# Side-chain substitutions in a nanobody designed against an SDR family oxidoreductase

The target is an SDR family NAD(P)-dependent oxidoreductase from Actinomycetes.

Target sequence, possibly a single domain of the protein: MSRQASTWIITAASKGFGRALAEAALAAGDDVVAAVRRPESVVDLVHAYSDHFAVETFDASDSAGAPGLVRRTVDRFGHLDVVVDNAGRAIIGAAATDVTEPKRCAGWCS

Starting nanobody, numbered sequentially rather than by an antibody scheme: QVQLVESGGGLVQAGASLRLSCAASGSELMHKVYSIGWYRQAPGKQRELVAAIDVVRRTINYADSVKGRFTISRDRAKNMVYLQMNSLKPEDTAVYYCNFKYYLDDEDKDSWGQGTQVTVSS

Backbone model:
């Protein structure tokens, strides 16, 4: 039984845990936006996953960029379900269907 | 190491067209390529961008001097990159180089072909 695809934002997705999580989500048929400082660092996932993988330049020290990142993710994929702040910022919430009912949180939900 | 070989250059009259080809081979690194492009170098000048595909952003950038006349394209299955050059002018005379940029070991790396001469006579 296939499940409904989820849409993820994952910060620091170029290496380590964030990378492994991005790969697992993509292999499960989900959509992933990697928010990284150097988009080139994940170009192999662009090659491998095409329309299911998007890359955003994102500086984790600049929380002012998070609402725009969320909005562009929803514009591209229709919804946002999971945010993983692997760069060490507090959060990590399931945002299932929240983009139609925005919640206020530390720059991630708008 | 991505190996690149250009072909398709030659001598043509102003107003003519040429198509350049670039074959990429031996490349276990193709999945790390983030930029694919053409550069040119005229005698006594620095090498300059002509056209490039930004793989990550899925955009194409052209030098102002060639917009509307040149078109970059690729055949991903054959590892081929093309430059269609229309309405050629004498100032397009240069050696044209294929370039792939890739990211490896936290460093940007380049591969260049040996170049193909394009000469446009007036």
């Amino acid at each position: 039984m296939s499940r409904q695809a989820s849409t993820w934002i994952i910060t620091a997705a170029s290496k380590g845990f964030g990378r492994a999580l991005a790969e697992a989500a993509l292999a499960a048929g989900d959509d992933v936006v990697a928010a990284v400082r150097r988009p080139e660092s994940v170009v192999d996932l662009v090659h491998a996953y095409s329309d299911h993988f998007a890359v955003e330049t994102f500086d984790a020290s600049d929380s002012a960029g998070a609402p725009g990142l969320v909005r562009r993710t929803v514009d591209r994929f229709g919804h946002l379900d999971v945010v993983v702040d692997n760069a060490g910022r507090a959060i990590i919430g399931a945002a299932a269907t929240d983009v139609t009912e925005p919640k206020r949180c530390a720059g991630w939900c708008s | 190491q991505v190996q690149l070989v250009e072909s398709g250059g030659g001598l043509v009259q102003a107003g003519a067209s040429l198509r350049l080809s670039c074959a990429a081979s031996g490349s276990e690194l193709m999945h790390k390529v983030y930029s694919i492009g053409w550069y040119r170098q005229a005698p006594g000048k620095q090498r300059e961008l002509v056209a490039a595909i930004d793989v990550v952003r899925r955009t194409i950038n052209y030098a102002d001097s060639v917009k509307g006349r040149f078109t970059i394209s690729r055949d991903r299955a054959k590892n081929m990159v093309y430059l269609q050059m229309n309405s050629l002018k004498p100032e397009d005379t240069a050696v044209y180089y294929c370039n792939f940029k890739y990211y490896l070991d936290d460093e940007d790396k380049d591969s260049w072909g040996q170049g193909t001469q394009v000469t446009v006579s007036s």

All structures here are computed rather than measured, so every effect on binding is a prediction.

Candidate 1. With Val55→Thr in the binder's CDR2 loop, predicted binding is essentially unaffected. The valine rests against the target's Val43 and His47. Threonine, similar in shape but more polar, trades that packing for a backbone hydrogen bond to His47. Elsewhere, binder Arg57 gains a salt bridge to target Glu40, while binder Val56 and Tyr103 lose some packing. The gains and losses may cancel, and the starting design remains the baseline.

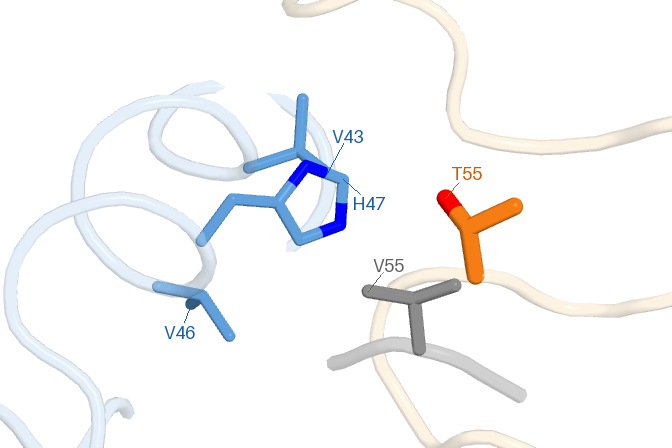
Val55→Thr beside target Val43, Val46 and His47, with the old side chain in gray, the new one in orange and the target's residues in blue. These views use one predicted model apiece and draw its polar contacts as dashes; a bond that most other predictions lack is treated as absent in the text.

Candidate 2. Under Tyr34→Asn, Arg57→Lys and Asp106→Ser together, predicted binding is severely impaired. In the baseline, Tyr34 of CDR1 lies against target Glu40 and Val43, Asp106 of CDR3 forms a salt bridge with target Lys15, and Arg57 only grazes target Pro39 and Thr57. The variant cannot be placed on the target with confidence, so its contacts are unknown. Losing the aromatic ring or the charge pair could be responsible, but the substitutions cannot be judged separately. None is kept.

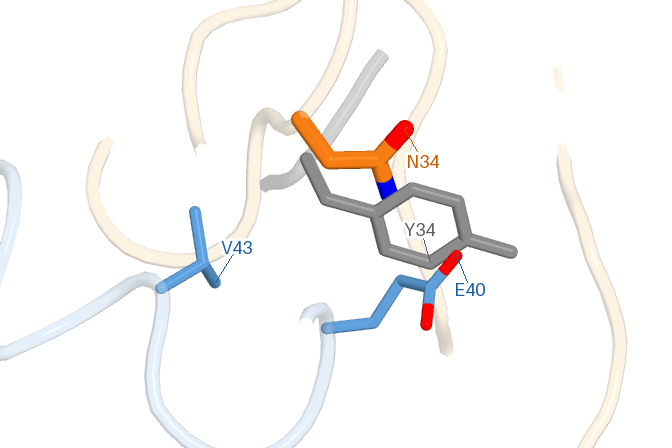
Tyr34→Asn with target Glu40 and Val43.

Candidate 3. For Lys32→His in CDR1, the computed effect on binding is about null. Lysine and histidine alike only brush target Val43, and a side chain so little engaged probably has little to lose. The baseline stays.

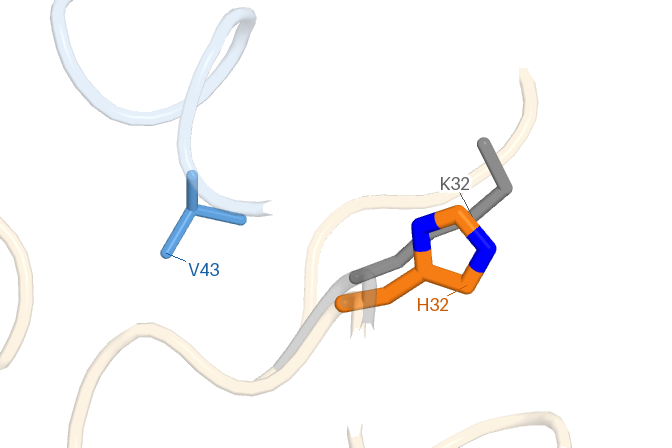
Lys32→His next to target Val43.

Candidate 4. With His31→Pro in CDR1, predicted binding moves neither upward nor downward. Histidine packs against target Asp44, and the two residues share a hydrogen bond between their backbones. Proline gives up the packing but keeps a backbone bond, which suggests that the histidine ring adds little here. The substitution is not carried forward.

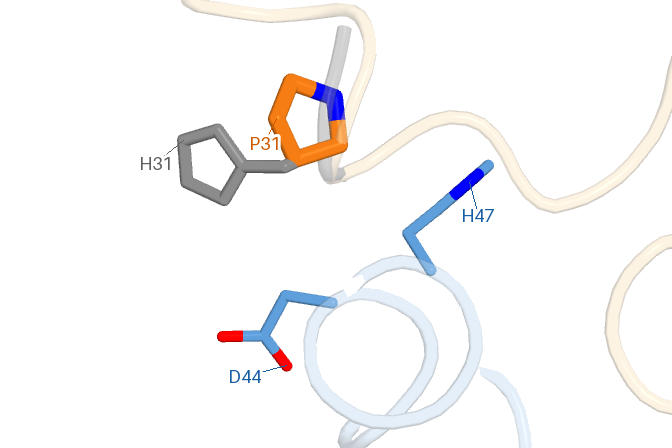
His31→Pro with target Asp44 and His47.

Candidate 5. The modelled grip of the variant carrying Met30→Tyr, Arg58→Tyr and Tyr103→Trp neither tightens nor loosens. Position 30 in CDR1 skims target His47 with either side chain. In CDR2, Tyr58 keeps the arginine's hydrogen bond to the backbone of target Ser50, adds packing on target Val46 and removes a positive charge from beside target Arg76. In CDR3, Trp103 covers target Arg38, Glu40 and Ser41 as the tyrosine does. Meanwhile, binder Val55 loses its packing on target Val43. The new rings seem largely to reproduce existing contacts, and the baseline is unchanged.

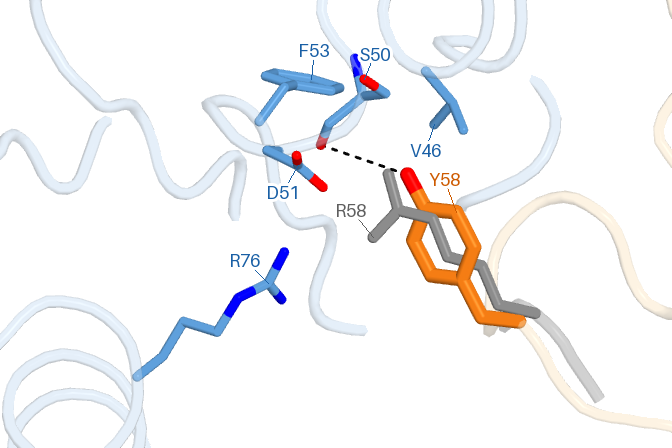
Arg58→Tyr among target Val46, Ser50, Asp51, Phe53 and Arg76.

Candidate 6. Where Asp108→Gln is made in CDR3, the binder's predicted affinity is preserved. The aspartate has mixed surroundings: it forms a salt bridge with target Arg38 but sits near the like charge of target Glu40. Neutral glutamine gives up the bridge and instead hydrogen-bonds to Glu40 and packs against it, while binder Tyr103 loses its packing on Arg38. This looks like an even trade, and the baseline retains Asp108.

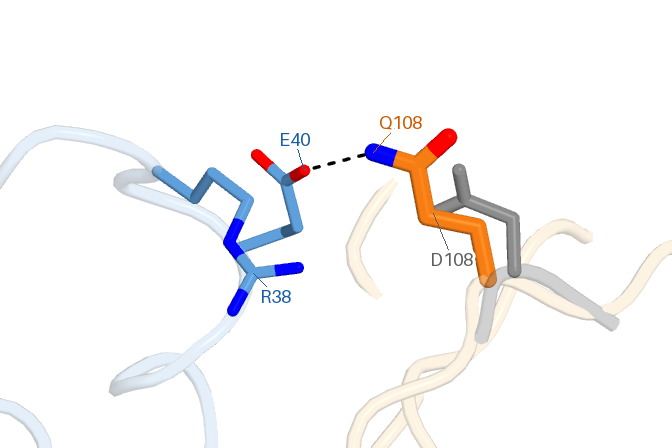
Asp108→Gln with target Arg38 and Glu40.

Candidate 7. With Val56→Tyr in CDR2, predicted binding suffers badly. The valine nestles against a hydrophobic patch formed by the target's Pro39, Val43 and Val55. No reliable bound arrangement emerges for the tyrosine variant. A reasonable inference is that its long, rigid ring does not fit where a compact aliphatic group does. The candidate is dropped.

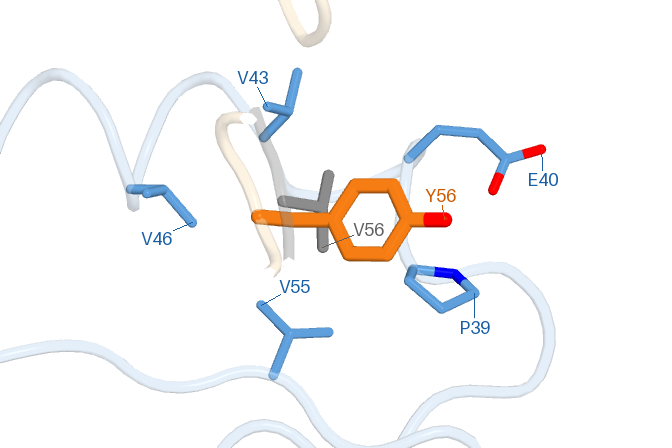
Val56→Tyr with target Pro39, Glu40, Val43, Val46 and Val55.

Candidate 8. Under His31→Leu, Val33→Thr and Asp108→Glu, modelled binding is preserved. Leu31 loses the backbone bond and packing with target Asp44, leaving only glancing contact. Thr33 in CDR1 keeps the valine's backbone hydrogen bond to target His47. Glu108 loses the salt bridge to target Arg38 yet stays near the negative charge of target Glu40. The contacts do not explain why these losses cost so little, though they suggest that neither lost bond is essential. The baseline stands.

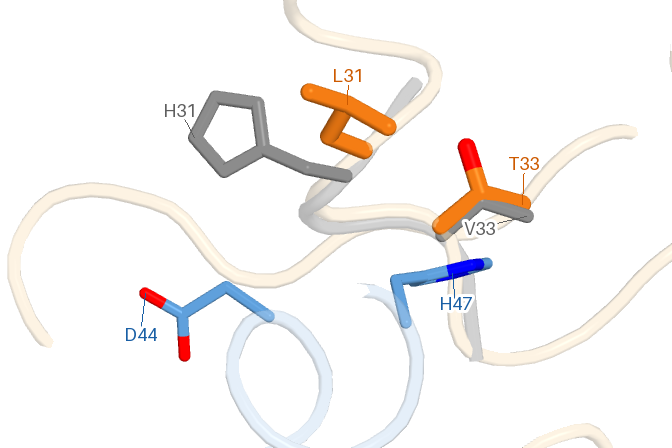
His31→Leu and Val33→Thr with target Asp44 and His47.

Candidate 9. For Tyr103→Pro, the computed effect on binding is strongly unfavorable. Tyrosine spreads across target Arg38, Glu40 and Ser41, whereas the proline variant has no trustworthy placement. Proline offers much less surface and also restricts the backbone, so either lost packing or a reshaped CDR3 could be the cause. The substitution is discarded.

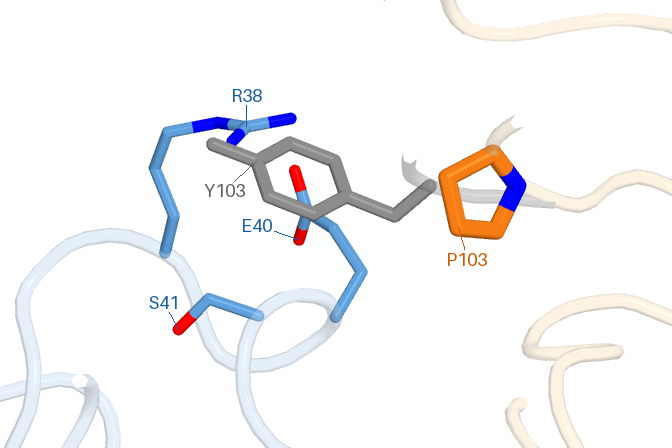
Tyr103→Pro with target Arg38, Glu40 and Ser41.

Candidate 10. Together, Tyr34→Lys, Tyr103→Ile and Asp108→Asn send predicted binding sharply downward. In the baseline, both tyrosines press on target Glu40, with Tyr34 also reaching target Val43, and Asp108 pairs with target Arg38. The variant's complex is too uncertain to show new contacts. Removing both rings is a plausible cause, in line with candidates 2 and 9, but a joint result gives no verdict on any single substitution. The baseline is unchanged.

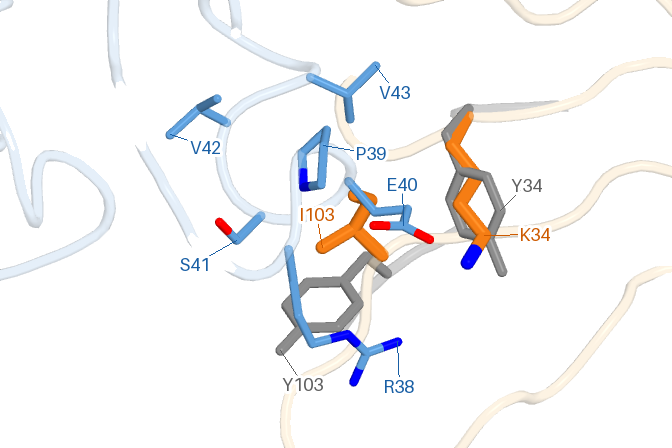
Tyr103→Ile and Tyr34→Lys, laid onto the baseline's pose, with target Arg38 through Val43.

Candidate 11. The predicted grip of the Arg58→Ser variant neither tightens nor loosens. Arginine hydrogen-bonds to the backbone of target Ser50 but lies close to the like charge of target Arg76. The short serine makes no lasting contact with the target. An attraction and a repulsion disappear together, which may explain the lack of net change. Arg58 stays.

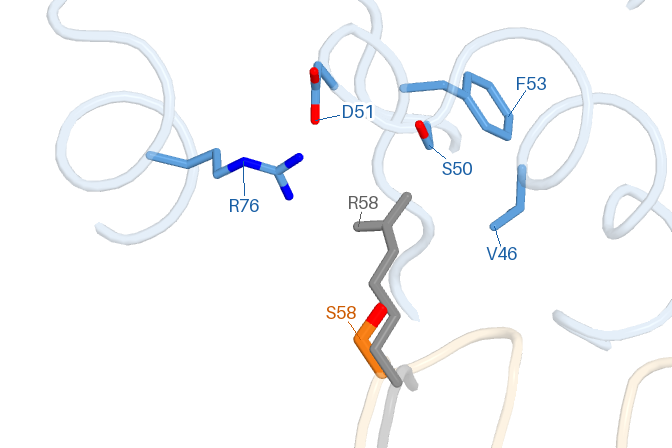
Arg58→Ser with target Val46, Ser50, Asp51, Phe53 and Arg76.

Candidate 12. Where Asp108→Asn is made alone, predicted affinity climbs. Asparagine is about the size of aspartate but is neutral and can donate a hydrogen bond. It gives up the salt bridge to target Arg38 and replaces the repulsion from target Glu40 with a hydrogen bond and packing. Removing the charge cannot be the whole story, since glutamine makes the same contacts without a gain. The shorter amide may fit better, as it leaves binder Tyr103 packed on Arg38. This substitution is also part of candidate 10, which shows how a group can mask a useful change. The Asn108 variant becomes the baseline.

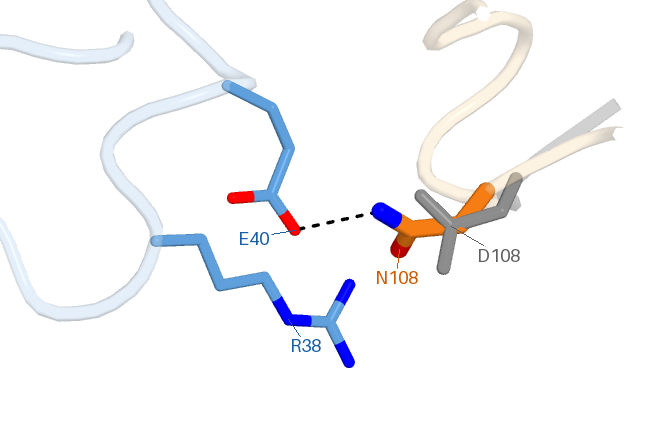
Asp108→Asn with target Arg38 and Glu40.

Candidate 13. With Val56→Ile, predicted binding improves. Isoleucine keeps the valine's contacts with the target's Pro39, Val43 and Val55, and extends the packing to target Glu40. Read alongside candidate 7, this suggests that the patch has room for one more carbon on a branched aliphatic side chain, but not for a tyrosine ring. Ile56 joins Asn108 in the baseline.

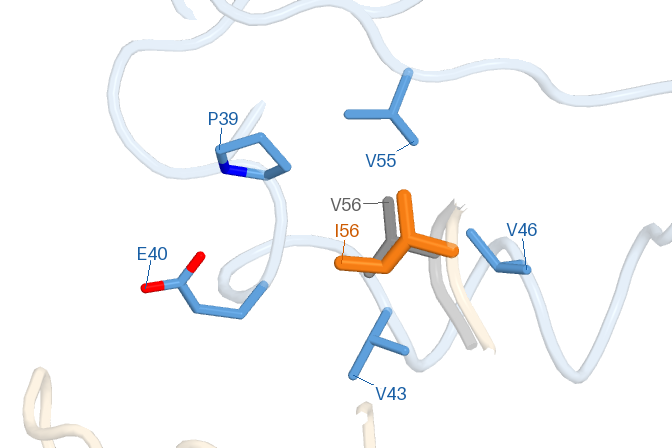
Val56→Ile with target Pro39, Glu40, Val43, Val46 and Val55.

Candidate 14. Under Lys32→Arg, Arg57→Phe and Tyr103→His, computed binding is improved. Arg32 remains peripheral, brushing target Val43 and now His47. Where Arg57 only grazes target Thr57, Phe57 packs on target Pro39, a common pairing of aromatic and proline rings. His103 still lies against target Glu40 and Ser41 but loses the tyrosine's packing and, in this baseline, its hydrogen bond with target Arg38. Elsewhere, new salt bridges link binder Asp106 to Arg38 and binder Arg58 to target Asp51, while binder His31 loses its backbone bond to target Asp44. The added packing and charge pairs may outweigh the losses, though no single substitution can be credited. All three enter the baseline.

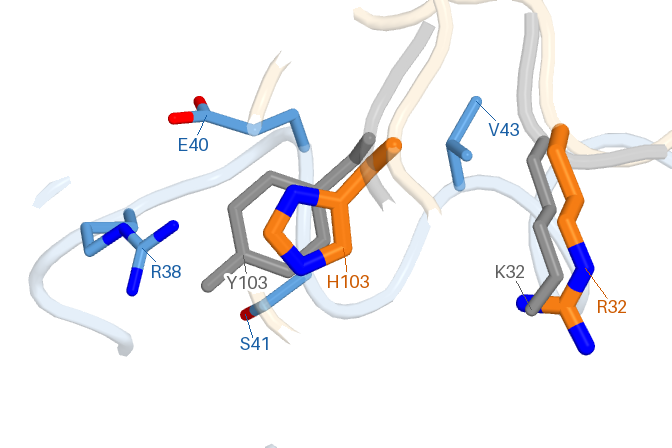
Tyr103→His and Lys32→Arg with target Arg38, Glu40, Ser41 and Val43.

Candidate 15. For Val33→His, Val55→Tyr and Arg58→Leu, the predicted effect on binding is strongly unfavorable. In the baseline, Val33 makes a backbone hydrogen bond to target His47, binder Val55 lightly touches target Val43, Val46 and His47, and Arg58 engages target Ser50 and Asp51. The variant yields no dependable complex. Rings in place of the small valines may crowd the target helix, and leucine cannot supply the arginine's polar contacts, but these explanations cannot be separated. None of the substitutions is kept.

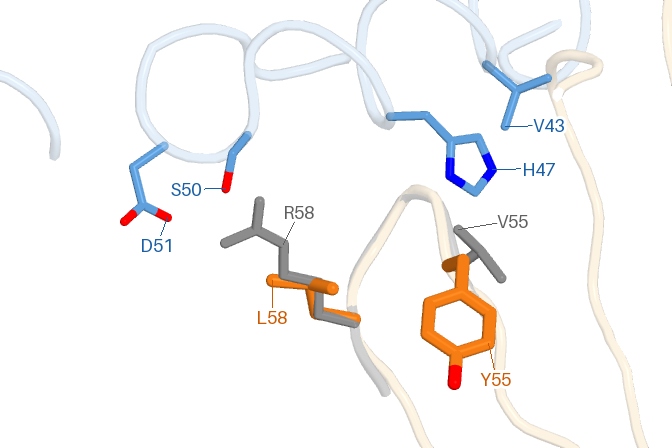
Arg58→Leu and Val55→Tyr, laid onto the baseline's pose, with target Val43, His47, Ser50 and Asp51.

Candidate 16. With Asn108→Thr, predicted binding moves downward. Asparagine hydrogen-bonds to target Glu40 and packs against it, whereas threonine hardly reaches it. Both are neutral, so the comparison suggests that a well-placed amide matters beyond the mere absence of charge. Asn108 is retained.

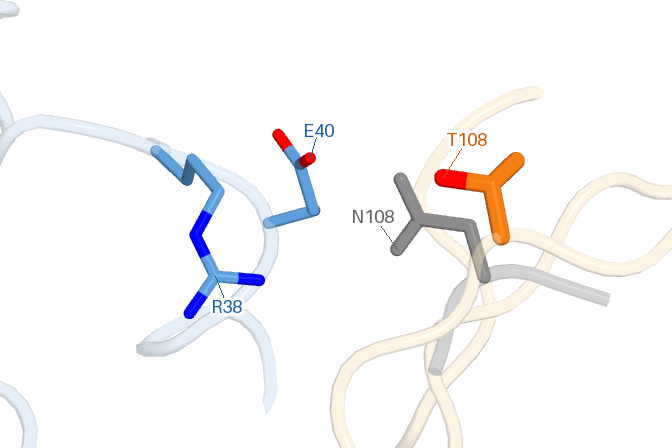
Asn108→Thr with target Arg38 and Glu40.

The best design overall is candidate 14, which carries Lys32→Arg, Val56→Ile, Arg57→Phe, Tyr103→His and Asp108→Asn. It is predicted to bind far better than the starting nanobody, and its interface is modelled with moderate confidence.

Final sequence: QVQLVESGGGLVQAGASLRLSCAASGSELMHRVYSIGWYRQAPGKQRELVAAIDVIFRTINYADSVKGRFTISRDRAKNMVYLQMNSLKPEDTAVYYCNFKYHLDDENKDSWGQGTQVTVSS

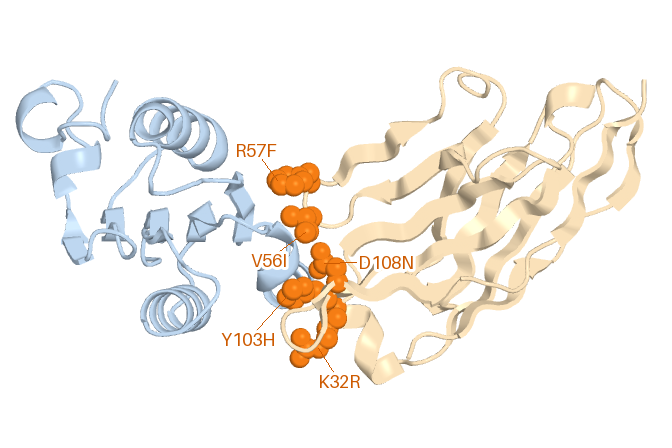
The whole final complex, with the target in pale blue, the binder in pale orange and the side chains that differ from the start as orange spheres.

The predictions favor a binder that covers the target helix around Pro39, Glu40 and Val43 with closely fitted side chains. Binder position 56 does best with a branched aliphatic residue, isoleucine ahead of valine. Beside it, Phe57 adds packing on target Pro39, although its benefit is seen only in combination. Aromatic rings appear to suit binder positions 34 and 103, with tyrosine at the first and tyrosine, tryptophan or histidine at the second. At binder position 108, facing target Glu40, asparagine is favored over an acid, a longer amide or threonine.

Around this core, the best model pairs binder Asp106 with target Lys15 and Arg38, and binder Arg58 with target Asp51, while binder Met30 and Val33 make backbone hydrogen bonds to target His47. Binder positions 30 to 32 tolerate the substitutions tried, as does position 58 in the starting design. The clearest things to avoid in the binder are tyrosine at 56 and proline at 103. Less certainly, since the evidence comes from grouped substitutions, the predictions also disfavor removing the ring at 34 or placing bulky rings at 33 and 55.